Researcher: The target is ArsD, an arsenite efflux metallochaperone from an unclassified Fusobacterium, possibly just one domain: MKKISIFEPPLSNATGGCGVIVNPELLRITGIISALRNKGIEAERYNYVIDFKKFEENSIVKDFIEKNGVEKLPLVLVEDKIVKAGGYPTKEEILEWLGVSEEF

The starting binder is an antibody Fv: VH: EVQLVQSGGGLVKPGGSLRLSCAASGITFSGYNVSWVRQAPGKGLEWVSVIPFAGYTYYADSVKGRFTISRDNSKNTLYLQMNSLRAEDTAVYYCARHRGSKPDEDNQDYWGQGTLVTVSS VL: DIQMTQSPSSLSASVGDRVTITCRASQSISDDLNWYQQKPGKAPKLLIYAASNLESGVPSRFSGSGSETEFTLTISSLHPDDFATYYCQQDRYADHWTFGQGTKVEIK

The two are predicted to dock like this:
Amino acid sequence: MKKISIFEPPLSNATGGCGVIVNPELLRITGIISALRNKGIEAERYNYVIDFKKFEENSIVKDFIEKNGVEKLPLVLVEDKIVKAGGYPTKEEILEWLGVSEEF
Amino acid sequence: EVQLVQSGGGLVKPGGSLRLSCAASGITFSGYNVSWVRQAPGKGLEWVSVIPFAGYTYYADSVKGRFTISRDNSKNTLYLQMNSLRAEDTAVYYCARHRGSKPDEDNQDYWGQGTLVTVSS
Amino acid sequence: DIQMTQSPSSLSASVGDRVTITCRASQSISDDLNWYQQKPGKAPKLLIYAASNLESGVPSRFSGSGSETEFTLTISSLHPDDFATYYCQQDRYADHWTFGQGTKVEIK
């Protein structure tokens, strides 16, 4: 079963850690990731600040950010391939990439 | 031969400014985390600022808003612009290029020789 | 922010002694803990990275262990070159790195 990973920009630019969600995309993607995990699908989210070591250790992510800039986050990977940059994926995109029938 | 050669230190009055430079030869800053670390006389090491391998810059609270880290990849040089200097900023300042997570041949920890900054009336 | 506390602050030892220095993090930092050696007037020198990995060119008498919040640097048999100050340092997060206060190892 394929694994999906999302490498995200610092959250301090969005809510500053107060928990108020001003970006509906973050709420949407949280729900999607939770649903994927509930189905036993490996789905991960990494924050640039909190999970910095994950950014650094992934050569595909590191090279992409170094060449294209952190402004191109979020970065979506399926297995070891970049499938989207500069935006969060839609539910339809994720289902297509993973080959999973919809049951959210 | 790998060297990180520092310059730009000296004596400055409170409220003054200095720009520290750290020039690398034999290695590159590009793709690595680079930082400034300082040490007040007789004291321990204190992190000042970092540029991760890409993008954002980060600062210790004690210098935020007064210090600016930057790098010029074309000159292979790291800078620290220090404004509104205070007596407590008196220290030896080190630049460093830190090892990353990839096992590259030059993935090692490198430090400059240190530059003394004295802030005194 | 993460605070790093070293113990002891200083110690006296003889050549040949086993020396143990501990470092405690105020919250889990996984294995993102480095050990540095510093001699007076010199830049810090990395000894151990990621809690337990020996940096290139560092003698095998140095070793590191631990994870999460508790870390140990061990010098199995102290050499004259090892009288120095040792610092632990966490680098887990992009936005702050923290040194311990240091442990001075002196000749008895």

Where does it sit?

Modeller: All structures and outcomes here are computed, with no experimental check. HC and LC mark heavy- and light-chain residues, numbered sequentially along each chain; unmarked residues are the target's.

The site spans helices and loops. HC F53 lies against helical F52, F55, E56, K62 and I65, while HC Y56 covers loop residues P10, Y48 and V70. LC A94 shares a backbone hydrogen bond with V49, and LC D91 forms a salt bridge with K53.

Researcher: What do LC D91G, LC R92I and LC A94F do?

Modeller: Predicted affinity falls sharply, and no reliable pose emerges. Glycine cannot keep the K53 salt bridge, and phenylalanine may crowd Y48 and F52, where alanine fits. LC R92 originally only grazes the target.

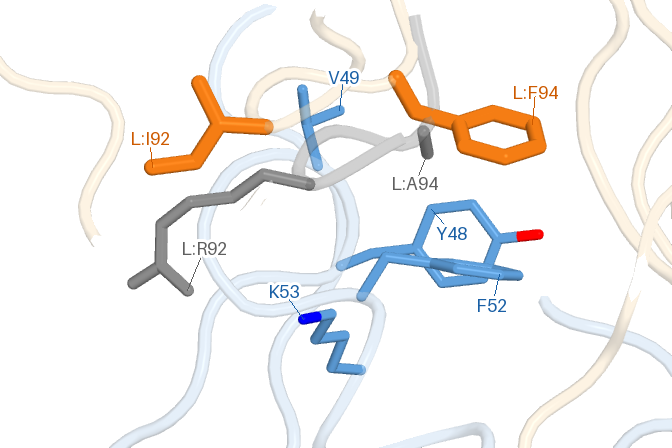
LC A94F and LC R92I near Y48, V49, F52 and K53, with old side chains gray, new ones orange and target residues blue. Throughout, dashed lines are the polar contacts of just the one model drawn; only those that persist from model to model count as bonds in the text.

Researcher: And HC G100L, LC D91L and LC H96S, on the starting design?

Modeller: Predicted affinity rises, making this the best design so far. Where glycine hardly reaches E56, HC L100 rests against E56 and K62, and neighbouring HC S101 reworks its hydrogen bonding to E56. LC R92 gains a salt bridge to D51. These gains may outweigh losing the K53 bridge. LC position 96 makes no lasting contact either way.

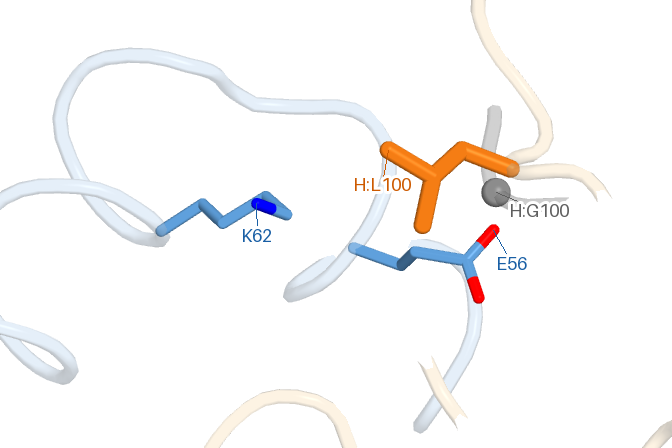
HC G100L beside E56 and K62.

Researcher: What about adding HC S30R, HC N33D and HC P103K?

Modeller: Predicted affinity rises again, and all three carry forward. The long HC R30 reaches E66's backbone with a hydrogen bond that serine lacks, and the loop around HC F53 settles against Y48. HC K103 has no stable contact. HC D33 trades F52 packing and an E56 hydrogen bond for a like charge near E56, so the contacts suggest no benefit from it.

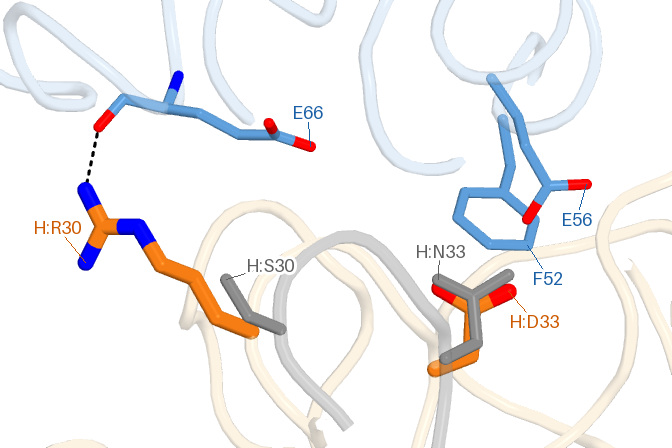
HC N33D and HC S30R with F52, E56 and E66.

Researcher: How do HC F53Y, HC Y56R and LC Y93H fare?

Modeller: There is a large fall in predicted affinity. HC Y53 picks up E66 but loses Y48, F55 and I65, perhaps because its hydroxyl suits that nonpolar patch poorly. HC R56 keeps P10 but loses Y48 and V70. LC H93 still touches I50.

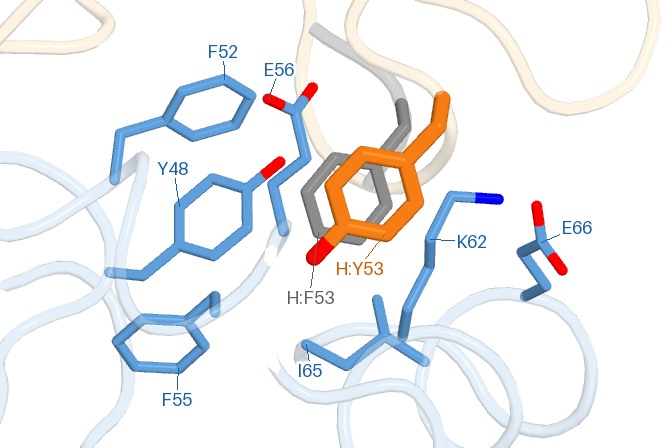
HC F53Y among Y48, F52, F55 and I65.

Researcher: Suppose the best design so far takes HC D33N and HC S101Y.

Modeller: Predicted affinity falls. Asparagine recovers its F52 packing and E56 hydrogen bond, but HC Y101 holds E56 only through its backbone. Losing serine's side-chain bond may be the cost, though this candidate doesn't separate the mutations.

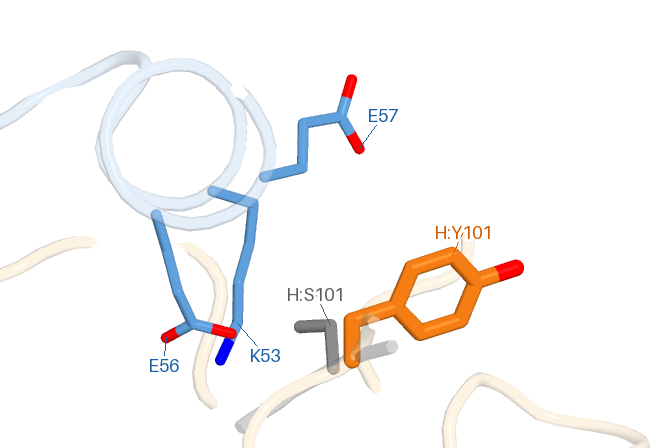
HC S101Y near K53, E56 and E57.

Researcher: What happens with HC F53Q and LC W97L?

Modeller: Predicted affinity falls steeply, leaving no trustworthy pose. Polar glutamine replaces the ring spanning Y48, F55 and I65, and leucine replaces the tryptophan against F52. Lost aromatic packing is a plausible cause.

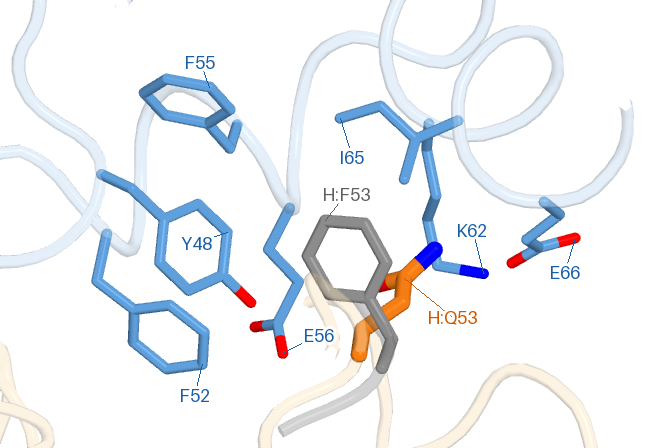
HC F53Q laid onto the earlier design's pose, near Y48, F52, F55 and I65.

Researcher: And HC G31Y, HC D33T and HC F53L?

Modeller: This candidate's predicted affinity falls, and its pose changes. HC Y31 meets K53 and E56 instead of bonding to K62, and HC T33 leaves E56 to bond with V49's backbone. HC L53 retains only F52, suggesting that hydrophobicity alone may not replace the ring.

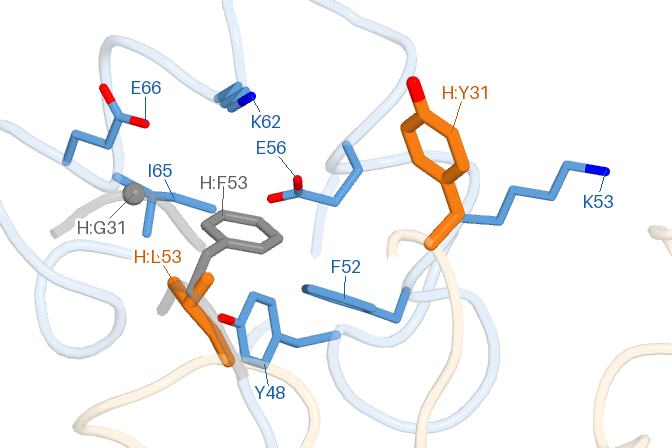
HC F53L and HC G31Y with F52, K53, E56 and K62.

Researcher: What of HC G31S, HC F53M and HC S101L?

Modeller: Predicted affinity falls a long way, and the antibody cannot be placed reliably. Leucine lacks the hydroxyl that bonds to E56, methionine lacks the flat ring, and replacing glycine could disturb the backbone bond to K62. Any of these might contribute.

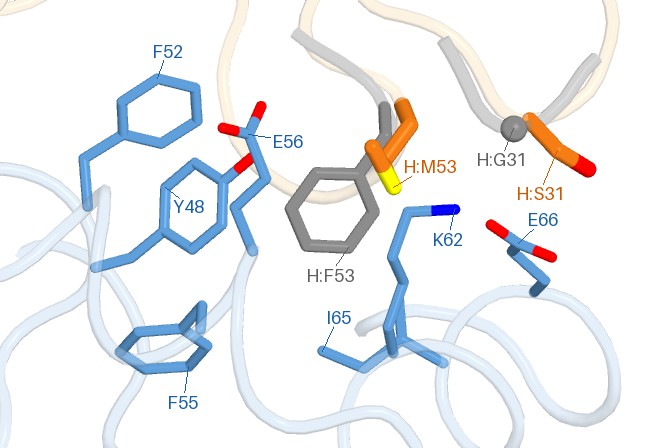
HC F53M and HC G31S laid onto the earlier design's pose, near F55, E56, K62 and I65.

Researcher: How about HC D33T, HC L100S and LC D95G?

Modeller: Predicted affinity falls heavily, with a different pose. HC S100 leaves E56 and K62 for backbone bonds to F52 and K53. HC T33 moves to V49 and F52, and LC G95 swaps V49 packing for a backbone bond to S12. The new hydrogen bonds apparently cannot make up for the old arrangement.

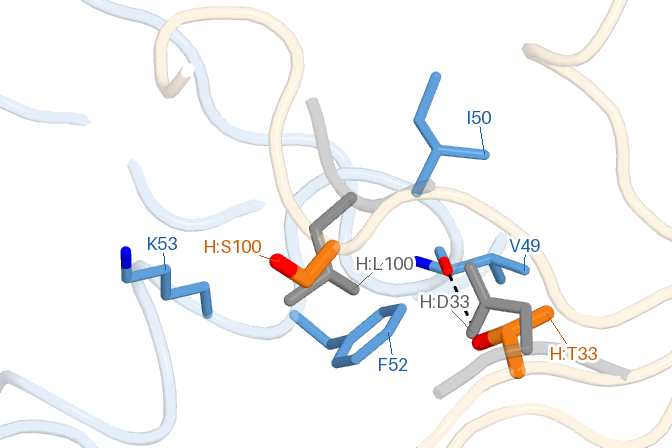
HC L100S and HC D33T near V49, F52 and K53, with the old binder laid onto the new pose.

Researcher: What comes of HC A54T, LC L91D and LC A94G?

Modeller: Predicted affinity holds about level, so the best design so far stays. HC T54 adds V70 to its Y48 contact, and LC D91 and LC D32 both form salt bridges with K53. LC G94 keeps the V49 backbone bond but loses Y48 and F52, as does HC F53. Gains and losses may cancel.

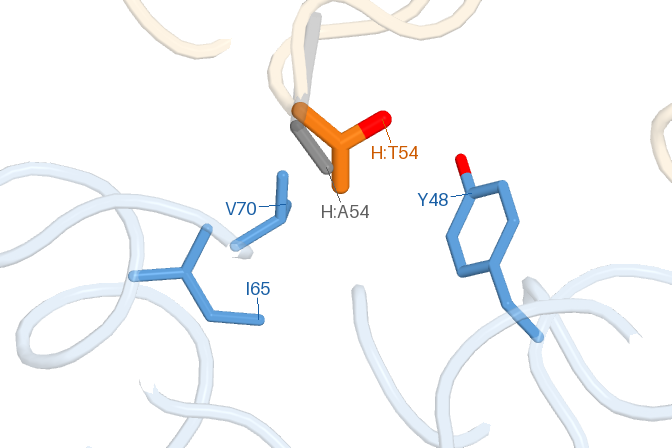
HC A54T beside Y48, I65 and V70.

Researcher: And HC Y56F, LC Y93F and LC A94P?

Modeller: Predicted affinity falls sharply. Both phenylalanines keep the tyrosines' packing partners. LC P94, however, loses the V49 backbone bond, and LC D95 slips off V49. Proline has no amide hydrogen and constrains the loop, making it the likeliest cause, though it isn't tested alone.

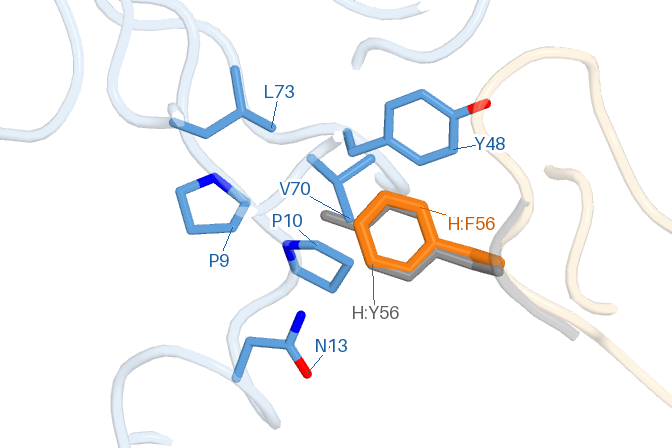
HC Y56F near P10, Y48 and V70.

Researcher: What do HC D33A and HC A54S give?

Modeller: A large fall in predicted affinity. HC A33 removes the like charge and touches F52, and HC K103 gains a salt bridge with E57. But the more polar HC S54 loses Y48, HC L100 loses K62, and HC S101 loses its E56 bonds, which may matter more.

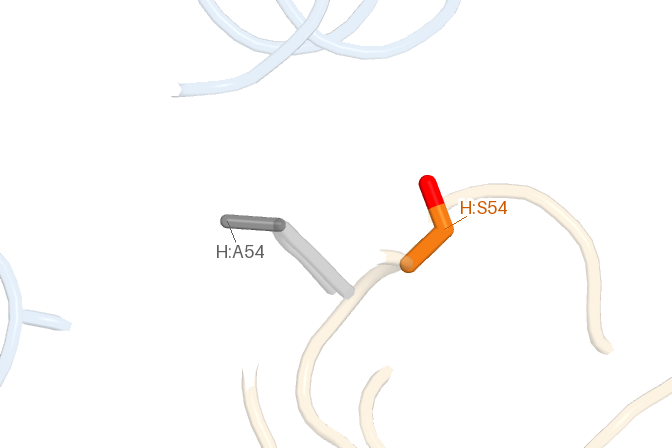
HC A54S with the old binder laid onto the new pose and no target residue close enough to draw.

Researcher: Consider HC D33I with HC K102H.

Modeller: Predicted affinity falls steeply, without a dependable pose. Branched isoleucine may fit poorly near E56, while histidine replaces a positively charged lysine lying against acidic E57. There are no new contacts to settle the cause.

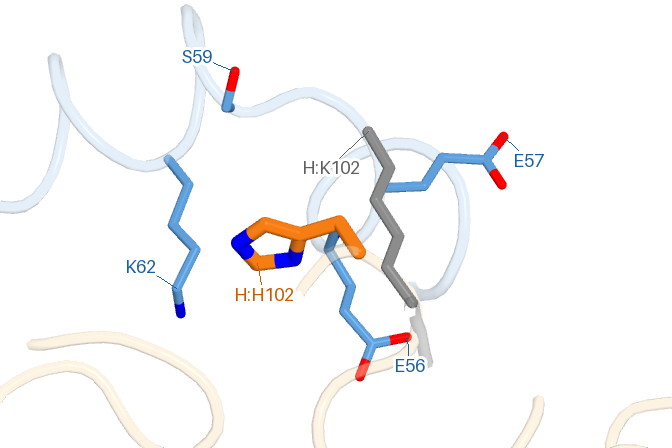
HC K102H near E56, E57, S59 and K62.

Researcher: What about HC P52L and LC L91D?

Modeller: Predicted affinity rises, and this becomes the best design so far. HC L52 touches Y48 and F52 as proline does, possibly filling the space better. Where leucine only brushes K53, LC D91 makes a salt bridge and a backbone hydrogen bond. LC D32 also pairs with K53, and LC R92 bonds to I50's backbone. LC L91D appears in the level candidate too, so its companions seem to matter.

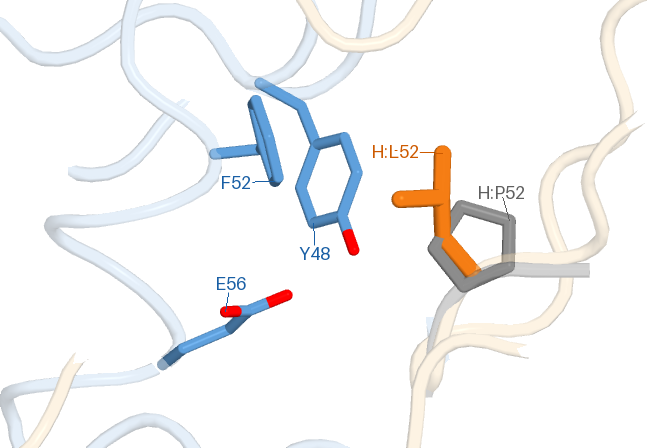
HC P52L beside Y48, F52 and E56.

Researcher: And adding HC G31H and LC D32Y?

Modeller: Predicted affinity falls. HC H31 keeps the K62 backbone bond and adds contact with E66. LC Y32 stays against K53 and bonds to E57 but gives up its salt bridge, while LC D91 loses its backbone bond. A looser hold on K53 may explain the result.

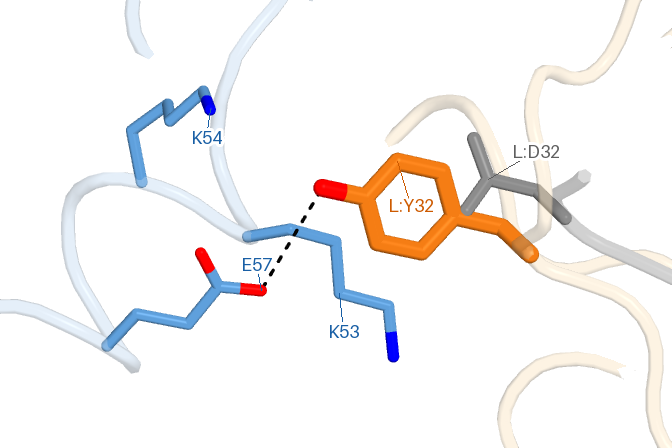
LC D32Y near K53, K54 and E57.

Researcher: Which design is best overall?

Modeller: The one carrying HC S30R, HC N33D, HC P52L, HC G100L, HC P103K and LC H96S, with LC D91 restored. Its predicted affinity is far above the starting design's, and its interface is modelled confidently: VH: EVQLVQSGGGLVKPGGSLRLSCAASGITFRGYDVSWVRQAPGKGLEWVSVILFAGYTYYADSVKGRFTISRDNSKNTLYLQMNSLRAEDTAVYYCARHRLSKKDEDNQDYWGQGTLVTVSS VL: DIQMTQSPSSLSASVGDRVTITCRASQSISDDLNWYQQKPGKAPKLLIYAASNLESGVPSRFSGSGSETEFTLTISSLHPDDFATYYCQQDRYADSWTFGQGTKVEIK

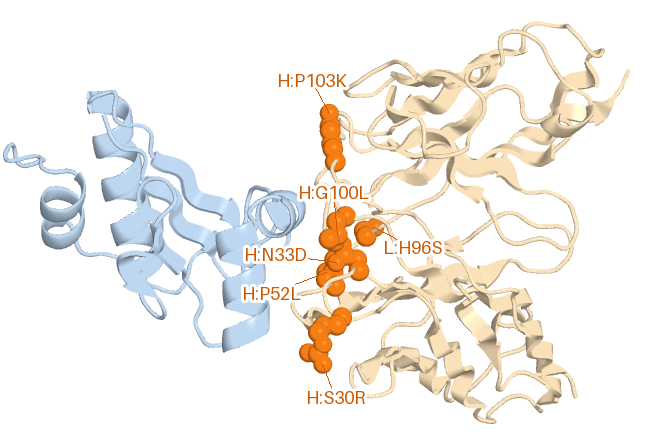
The final complex, with the target pale blue, the binder pale orange and side chains that differ from the start as orange spheres.

Researcher: What does this target want from a binder?

Modeller: The mutations come in groups, so individual preferences are inferences. The predictions favor nonpolar packing around Y48, F52, F55 and I65, supplied by HC F53, with HC L52, a small HC A54, and aromatic HC Y56 and LC W97. They favor HC L100 against E56 and K62, the HC S101 hydroxyl for E56, acidic LC D32 and LC D91 around K53, and a small LC A94 whose backbone bonds to V49.

They disfavor proline or bulk in place of LC A94, and every candidate replacing HC F53 fares worse. So does every candidate replacing HC D33, despite its unpromising charge, so an apparent repulsion alone is a poor reason to mutate it.